Student: An exposed tyrosine on a helix sits amid the site this nanobody faces on its target, a nitroreductase family deazaflavin-dependent oxidoreductase from an Actinomycetes bacterium.

The target is: MAFADFEQALSNANQVDLTTVGRVSGEENSRPVWFVQEGETVYLLPVGGSDSQWYKNIVKTPDIRLGARGGEYSARGTPVTDRAKVDEIVDRFRSKYGHRDVEAYYPKRDVAVEVPPPA

The starting nanobody is: QVQLVESGGGLVQAGGSLRLSCAASGSTSSIDMMGWYRQAPGKERELVAAIISLEDFTYYADSVKGRFTISRDNAKNTVYLQMNSLKPEDTAVYYCAAMDRLLARLYWGQGTQVTVSS

Folding the sequences together gives this model.
């Protein structure tokens, strides 16, 4: 799907379907994940932080797909490891999902993934 | 709606063991995280252990690693906390928690008291 349709599909959504390539198997893996938007940029948080399997998959293979109502959007995920930037992203998750829910769902909050709009 | 029912709390001497259970019922199809929090008098509620099934991820607080084991029976929508080598510092009300990832909603049980005497 085109980026504009994808952005519209996310506007009232709580989750998106993330597809990554397994770093060992080479096979695709899909799971629902929470997300936030900052302008046209999407951010994802791995539940287990840097220990999360899909985060490690993205570090090796940044080509991903994000599934939303109406189709899929092909993108690239960029690891975010800067402490200050990760903290800003986590604060956006707290604003969207609530402080207690973020604390409960993300016990390790050391990294994030940035999904920029098309260049 | 999700209802959580805890059981298994009680009084035990230091060095002893307890096994907590929490059964989830209701609209549970989107529940992916189940876990245990505890709150001691005068302290904030803290996460003790959790299973996040979609991530195949298990978390333990540092204070309980090696002593507590969390497990989940998916067929029964039940989470267990095996607590071994209990210490007086483990004395708290233990709350079951479950997260509905689709609704972005955290559910709580009523709590069960664990008291560890020296």
């Amino acid at each position: 799907m085109a980026f504009a349709d994808f952005e519209q599909a996310l506007s009232n959504a709580n989750q998106v379907d993330l597809t990554t390539v397994g770093r060992v198997s080479g096979e695709e893996n899909s799971r629902p994940v929470w997300f936030v938007q900052e302008g046209e940029t999407v951010y994802l948080l791995p539940v287990g932080g840097s220990d999360s399997q899909w985060y490690k998959n993205i570090v090796k293979t940044p080509d991903i797909r994000l599934g939303a109502r109406g189709g899929e959007y092909s993108a690239r995920g960029t690891p975010v490891t800067d402490r200050a930037k990760v903290d800003e992203i986590v604060d956006r998750f707290r604003s969207k999902y609530g402080h207690r829910d973020v604390e409960a769902y993300y016990p390790k909050r050391d990294v994030a993934v940035e999904v920029p709009p098309p260049a | 709606q999700v209802q959580l029912v805890e059981s298994g709390g009680g009084l035990v001497q230091a060095g002893g063991s307890l096994r907590l259970s929490c059964a989830a019922s209701g609209s549970t199809s989107s529940i992916d995280m189940m876990g245990w929090y505890r709150q001691a008098p005068g302290k904030e509620r803290e996460l003790v252990a959790a299973i996040i099934s979609l991530e195949d991820f298990t978390y333990y607080a540092d204070s309980v690693k090696g002593r507590f084991t969390i497990s989940r029976d998916n067929a029964k929508n039940t989470v267990y906390l095996q607590m071994n080598s209990l210490k007086p510092e483990d004395t708290a009300v233990y709350y079951c928690a479950a997260m509905d990832r689709l609704l972005a909603r955290l559910y709580w049980g009523q709590g069960t008291q664990v008291t560890v005497s020296s």

Tutor: That is target Tyr105, numbering each chain sequentially rather than by an antibody scheme. Every structure and binding verdict here comes from computation, not experiment.

Student: How does Met33 to Phe, in the binder's CDR1, stack up against the start?

Tutor: Behind it, by prediction. Met33 rests on target Ala104 and Tyr105. Phe keeps only Tyr105, and neighbouring binder Asp32 loses its hold on that tyrosine.

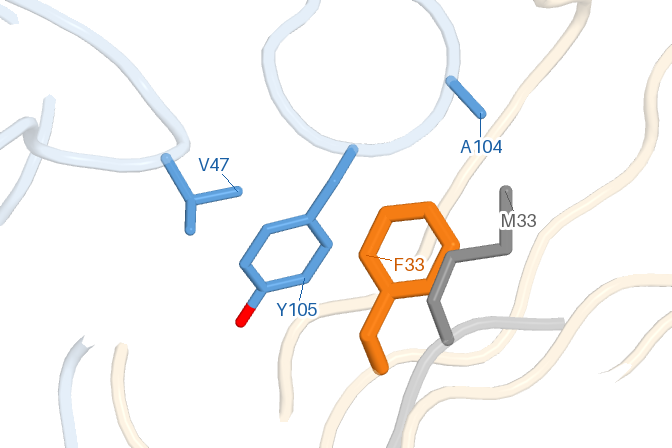
Met33 to Phe, with the old side chain gray, the new orange, and target Val47, Ala104 and Tyr105 blue. Only one of the repeated predictions is pictured each time, with dashes for its possible hydrogen bonds; the text counts only contacts that most of the models share.

Student: Does Leu106 to Arg, in CDR3, make a better or worse binder?

Tutor: A worse one, as modelled. It trades contact with target Ala104 for a salt bridge to target Asp101, but approaches target Arg100, whose like charge may outweigh the gain.

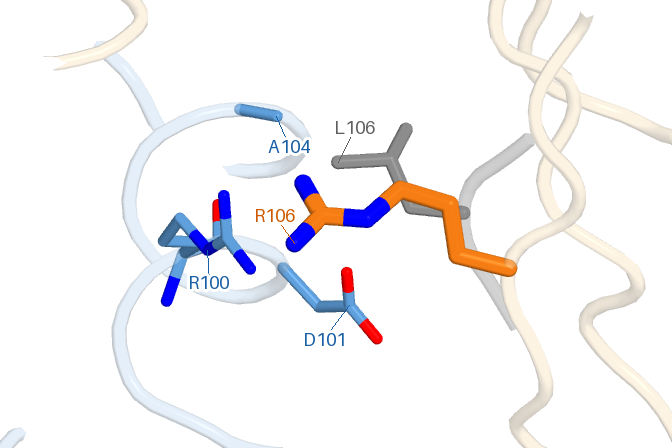
Leu106 to Arg beside target Arg100, Asp101 and Ala104.

Student: Should I expect Asp32 to Leu with Arg101 to Leu, in CDR1 and CDR3, to boost binding?

Tutor: No, expect a steep decline. Asp32 hydrogen-bonds to target Tyr105, while Arg101 meets target Pro32 and Trp34. The variant cannot be placed reliably, so contacts cannot apportion blame.

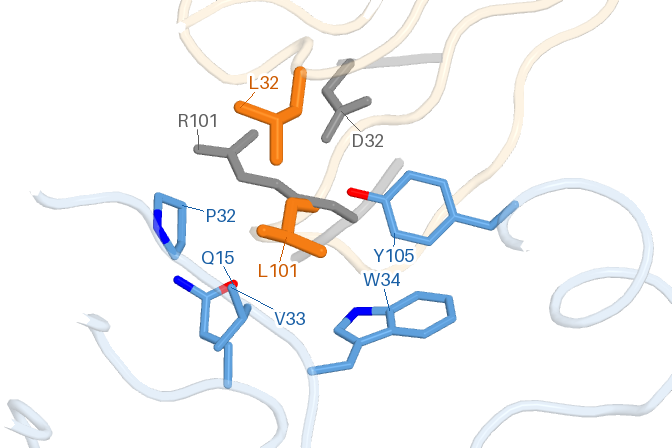
Asp32 to Leu and Arg101 to Leu near target Pro32, Trp34 and Tyr105.

Student: Suppose CDR3's Leu102 goes to Thr. Is that an upgrade?

Tutor: More of a wash, computationally, so the start remains the current lead. Packing against target Gln15 goes, but the backbone hydrogen bond to target Asn14 survives.

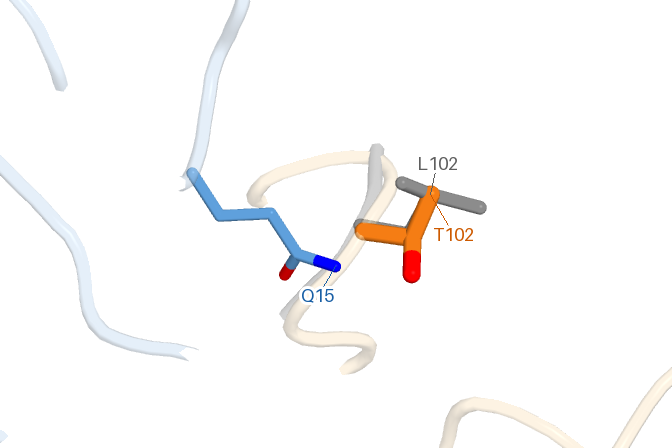
Leu102 to Thr beside target Gln15.

Student: How does Met33 to Trp with CDR2's Ile52 to Leu compare?

Tutor: It is predicted to fall behind. The original pair covers target Ala104, Tyr105 and Val47. Tryptophan may be too bulky, but there is no dependable complex to inspect.

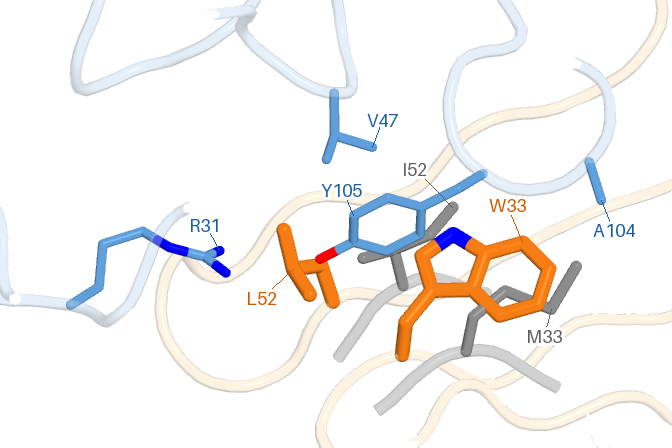
Met33 to Trp and Ile52 to Leu near target Val47, Ala104 and Tyr105.

Student: Is the binder better or worse with Leu102 to Tyr?

Tutor: Worse, in the model. Its backbone hydrogen bond moves from target Asn14 to Gln15, and binder Asp32, Leu54 and Met99 each lose packing. Perhaps the large ring shifts the fit.

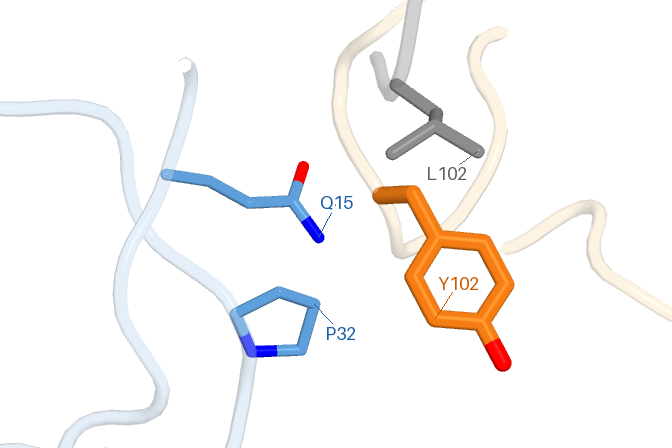
Leu102 to Tyr beside target Gln15 and Pro32.

Student: Should Ile52 to Phe with CDR3's Ala104 to Thr boost binding?

Tutor: No, expect no change, and neither is kept. Phe52 adds target Tyr105 and Pro107, and Thr104 hydrogen-bonds to target Asn14. However, binder Arg101 lets go of target Pro32 and Trp34, possibly cancelling those gains.

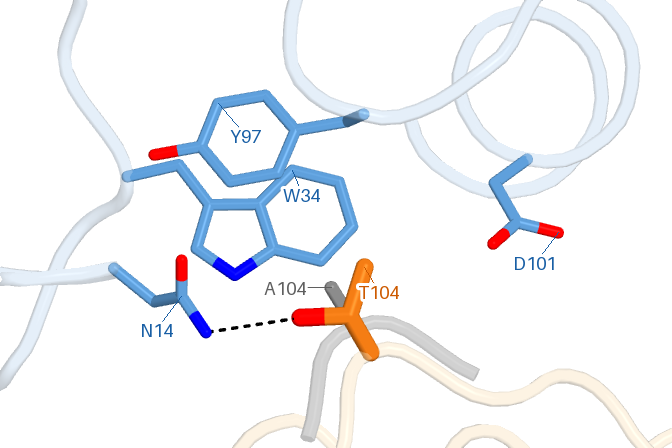
Ala104 to Thr among target Asn14, Trp34 and Tyr97.

Student: Would Leu103 to Ile, in CDR3, be an upgrade?

Tutor: No, a predicted wash, and it is dropped. Either side chain only grazes target Asn14.

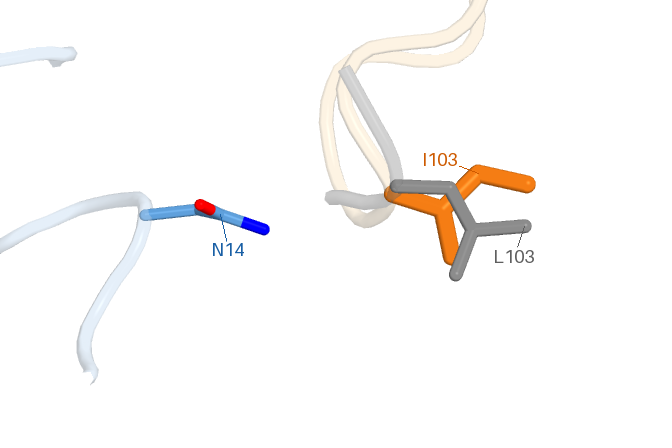
Leu103 to Ile near target Asn14.

Student: How does Ile52 to His stack up?

Tutor: Ahead, by prediction, and it becomes the current lead. His keeps the contact with target Val47 and also reaches Tyr105. A compact ring seems to suit this gap, though Phe reaches Tyr105 too, without a net gain in its paired variant.

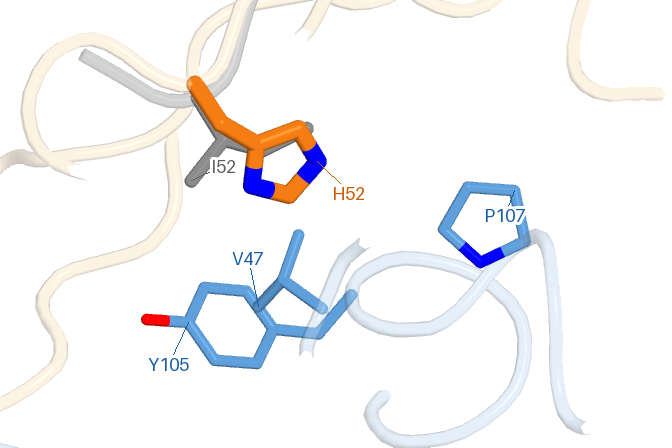
Ile52 to His among target Val47, Tyr105 and Pro107.

Student: With His52 in place, does Met33 to Phe make a better or worse binder?

Tutor: A worse one, as computed. Phe retains target Ala104 and Tyr105 this time, while binder Leu106 slips off target Ala104 and His52 gains a hydrogen bond. Those contacts do not clearly explain the decline.

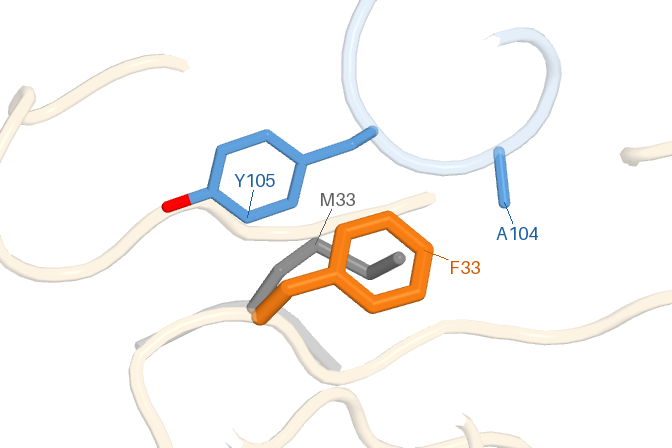
Met33 to Phe beside target Ala104 and Tyr105.

Student: Should I expect a boost from Arg101 to Leu with Leu106 to Ser?

Tutor: Yes, a boost is predicted, and both join the current lead. Leu101 keeps the backbone hydrogen bond to target Trp34 and nestles against Pro32, Trp34 and Tyr105, ring surfaces suited to a nonpolar side chain. Ser106 exchanges packing on target Ala104 for a hydrogen bond to target Asp101. Neither mutation can take sole credit.

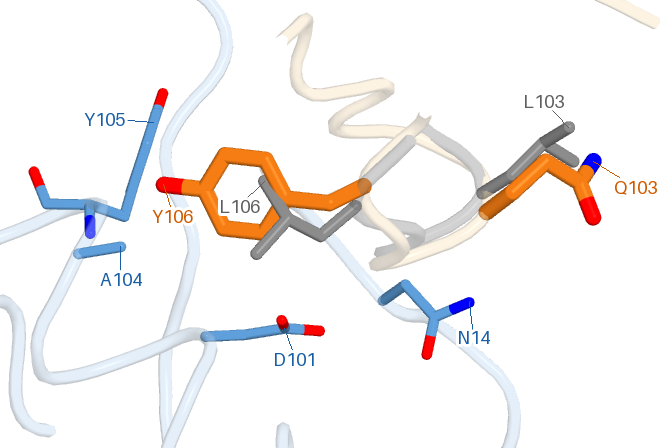
Leu106 to Tyr and Leu103 to Gln near target Asn14, Asp101 and Ala104.

Student: Step back to the lead carrying only His52, just before that pair. Would Leu103 to Gln with Leu106 to Tyr be an upgrade there?

Tutor: No, a large predicted downgrade. Gln103 loses even leucine's light touch on target Asn14. Tyr106 adds target Asp101, but binder Ala104 leaves target Tyr97, suggesting a displaced loop. It is therefore Leu101 and Ser106 that go forward with His52.

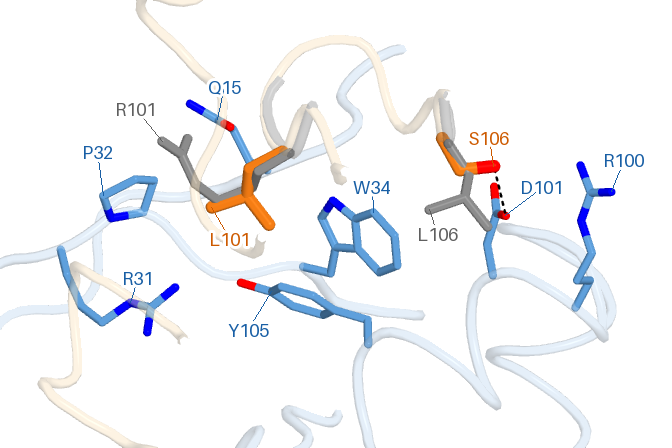
Arg101 to Leu and Leu106 to Ser among target Pro32, Trp34, Asp101 and Tyr105.

Student: How does Asp32 to Thr with Ala104 to Arg stack up against that current lead?

Tutor: Far behind, in the model. Thr32 still hydrogen-bonds to target Tyr105 but lacks aspartate's salt bridge to target Arg31. Arg104 reaches the backbone of target Lys96 while losing Trp34, and binder Leu102 detaches from target Asn14 and Gln15. Either mutation could be responsible.

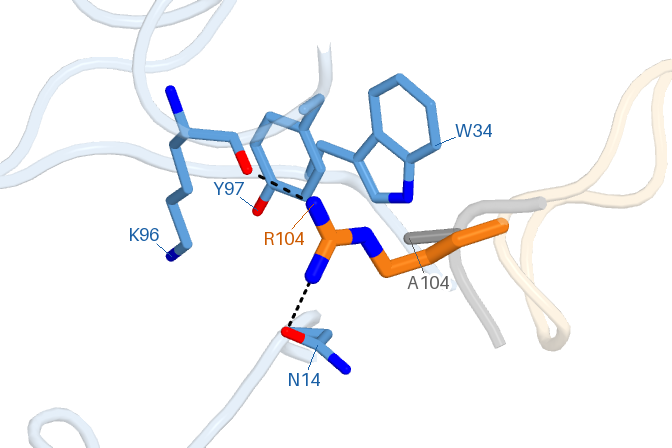
Ala104 to Arg among target Asn14, Trp34, Lys96 and Tyr97.

Student: Does CDR3's Met99 to Asn give a better or worse binder?

Tutor: A far worse one, by prediction, with no trustworthy placement. Methionine spans target Trp34, Asp101 and Tyr105, a largely aromatic space that short, polar asparagine probably cannot fill.

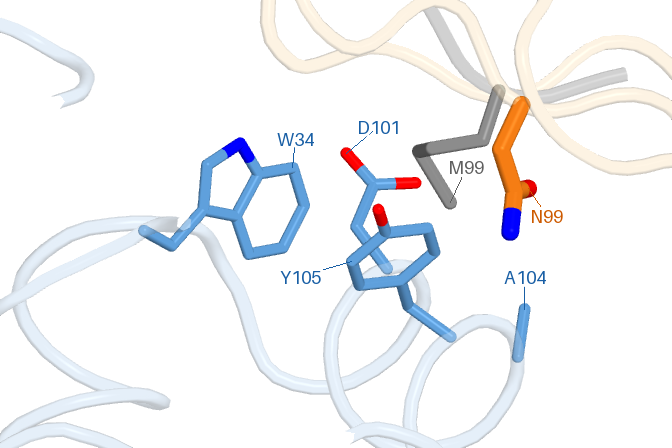
Met99 to Asn among target Trp34, Asp101 and Tyr105.

Student: Should Asp32 to Arg with Leu101 to Ile boost binding?

Tutor: No, expect a sharp decline. Ile101 keeps leucine's partners, whereas Arg32 loses the bonds to target Arg31 and Tyr105. Charge reversal beside Arg31 is the likelier cause, though it is not isolated.

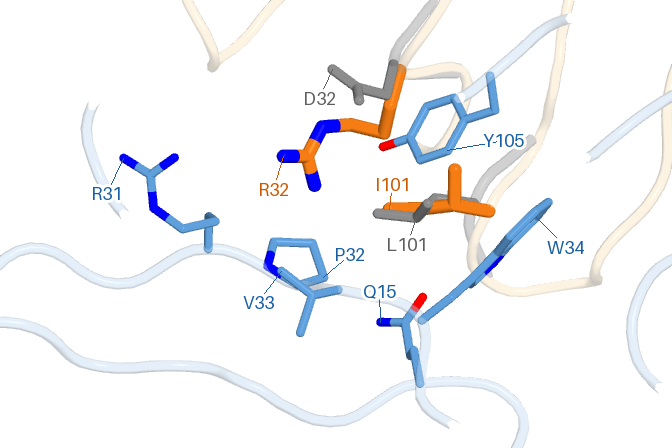
Asp32 to Arg and Leu101 to Ile near target Arg31, Trp34 and Tyr105.

Student: Suppose we swap Met99 to Phe and Leu101 to Met. An upgrade?

Tutor: No, a large computed downgrade. Met101 adds target Val33, but Phe99 trades target Trp34 for target Ala104, and the binder's own Ala104 also loses Trp34. The rigid ring may fit less well than flexible methionine.

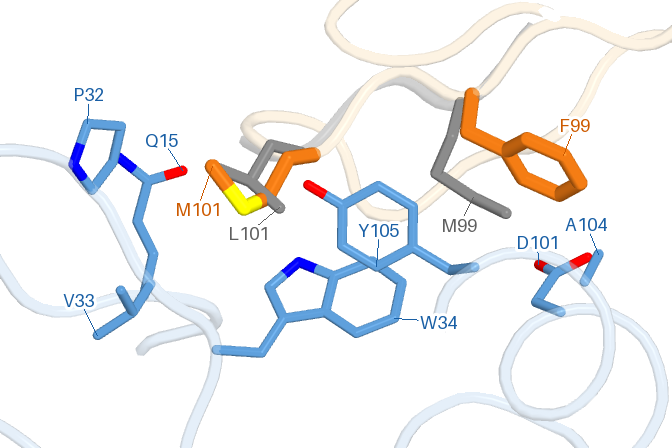
Met99 to Phe and Leu101 to Met near target Val33, Trp34, Ala104 and Tyr105.

Student: How does Met33 to Phe with Leu102 to Ala compare?

Tutor: It is predicted to come out ahead and becomes the current lead. Phe33 keeps target Ala104 and Tyr105. Ala102 sheds packing on target Gln15 but retains backbone hydrogen bonds to Asn14 and Gln15, and binder Phe57 gains target Pro107. Since Phe33 alone loses in earlier backgrounds, the gain may come from Ala102 or depend on the changed surroundings.

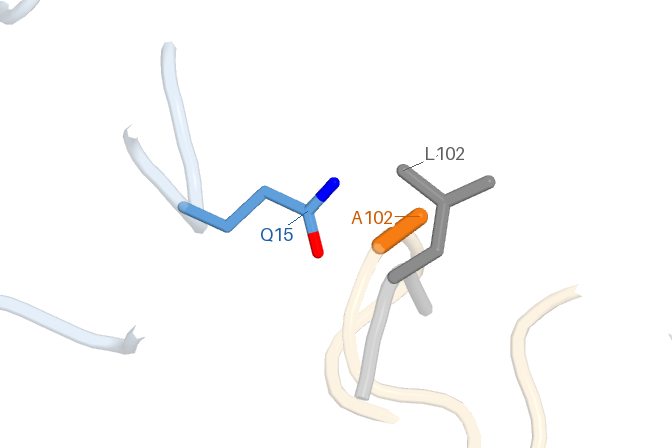
Leu102 to Ala beside target Gln15.

Student: Does Phe33 to Met with Leu101 to Arg make a better or worse binder?

Tutor: A worse one, as modelled. Met33 touches the same residues as Phe. Arg101 hydrogen-bonds to target Gln15 but gives up Tyr105, and binder Asp32 loses its salt bridge to target Arg31. That fits a preference for leucine here without proving it.

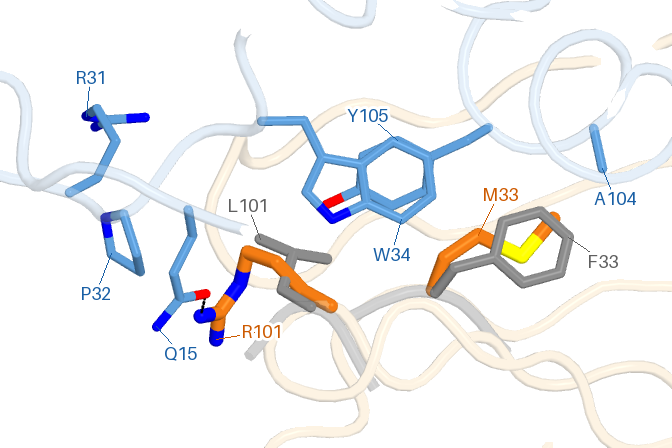
Phe33 to Met and Leu101 to Arg near target Gln15, Arg31, Trp34 and Tyr105.

Student: Which design is best overall?

Tutor: The one carrying Phe33, His52, Leu101, Ala102 and Ser106, which has a confidently modelled interface and is predicted to bind far better than the start.

Its sequence is: QVQLVESGGGLVQAGGSLRLSCAASGSTSSIDFMGWYRQAPGKERELVAAIHSLEDFTYYADSVKGRFTISRDNAKNTVYLQMNSLKPEDTAVYYCAAMDLALARSYWGQGTQVTVSS

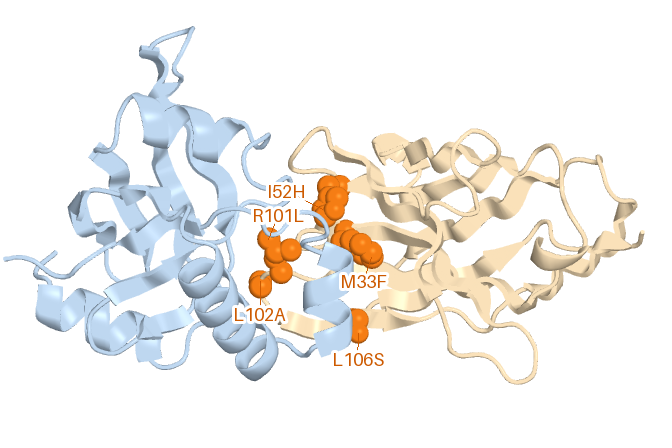
The final complex, with the target pale blue, the binder pale orange and side chains that differ from the start as orange spheres.

Student: What does this target want from a binder?

Tutor: The predictions favor surrounding target Tyr105 with binder Asp32, Phe33, His52, Met99 and Leu101. That means an acid at 32, which joins binder Glu55 in pairing with target Arg31, a compact ring at 52, flexible methionine at 99, and a nonpolar side chain at 101 against target Pro32 and Trp34. Only His52 shows a gain by itself, and the choice of Met or Phe at 33 seems to depend on context.

Along the rest of CDR3 they favor small residues: alanine at 102, where the backbone does the bonding, alanine at 104 against target Tyr97, and serine at 106, although its hydrogen bond is absent from the final model. They disfavor variants that remove the acid at 32, replace Met99, or put bulky tyrosine at 102 or 106, or arginine at 104 or 106.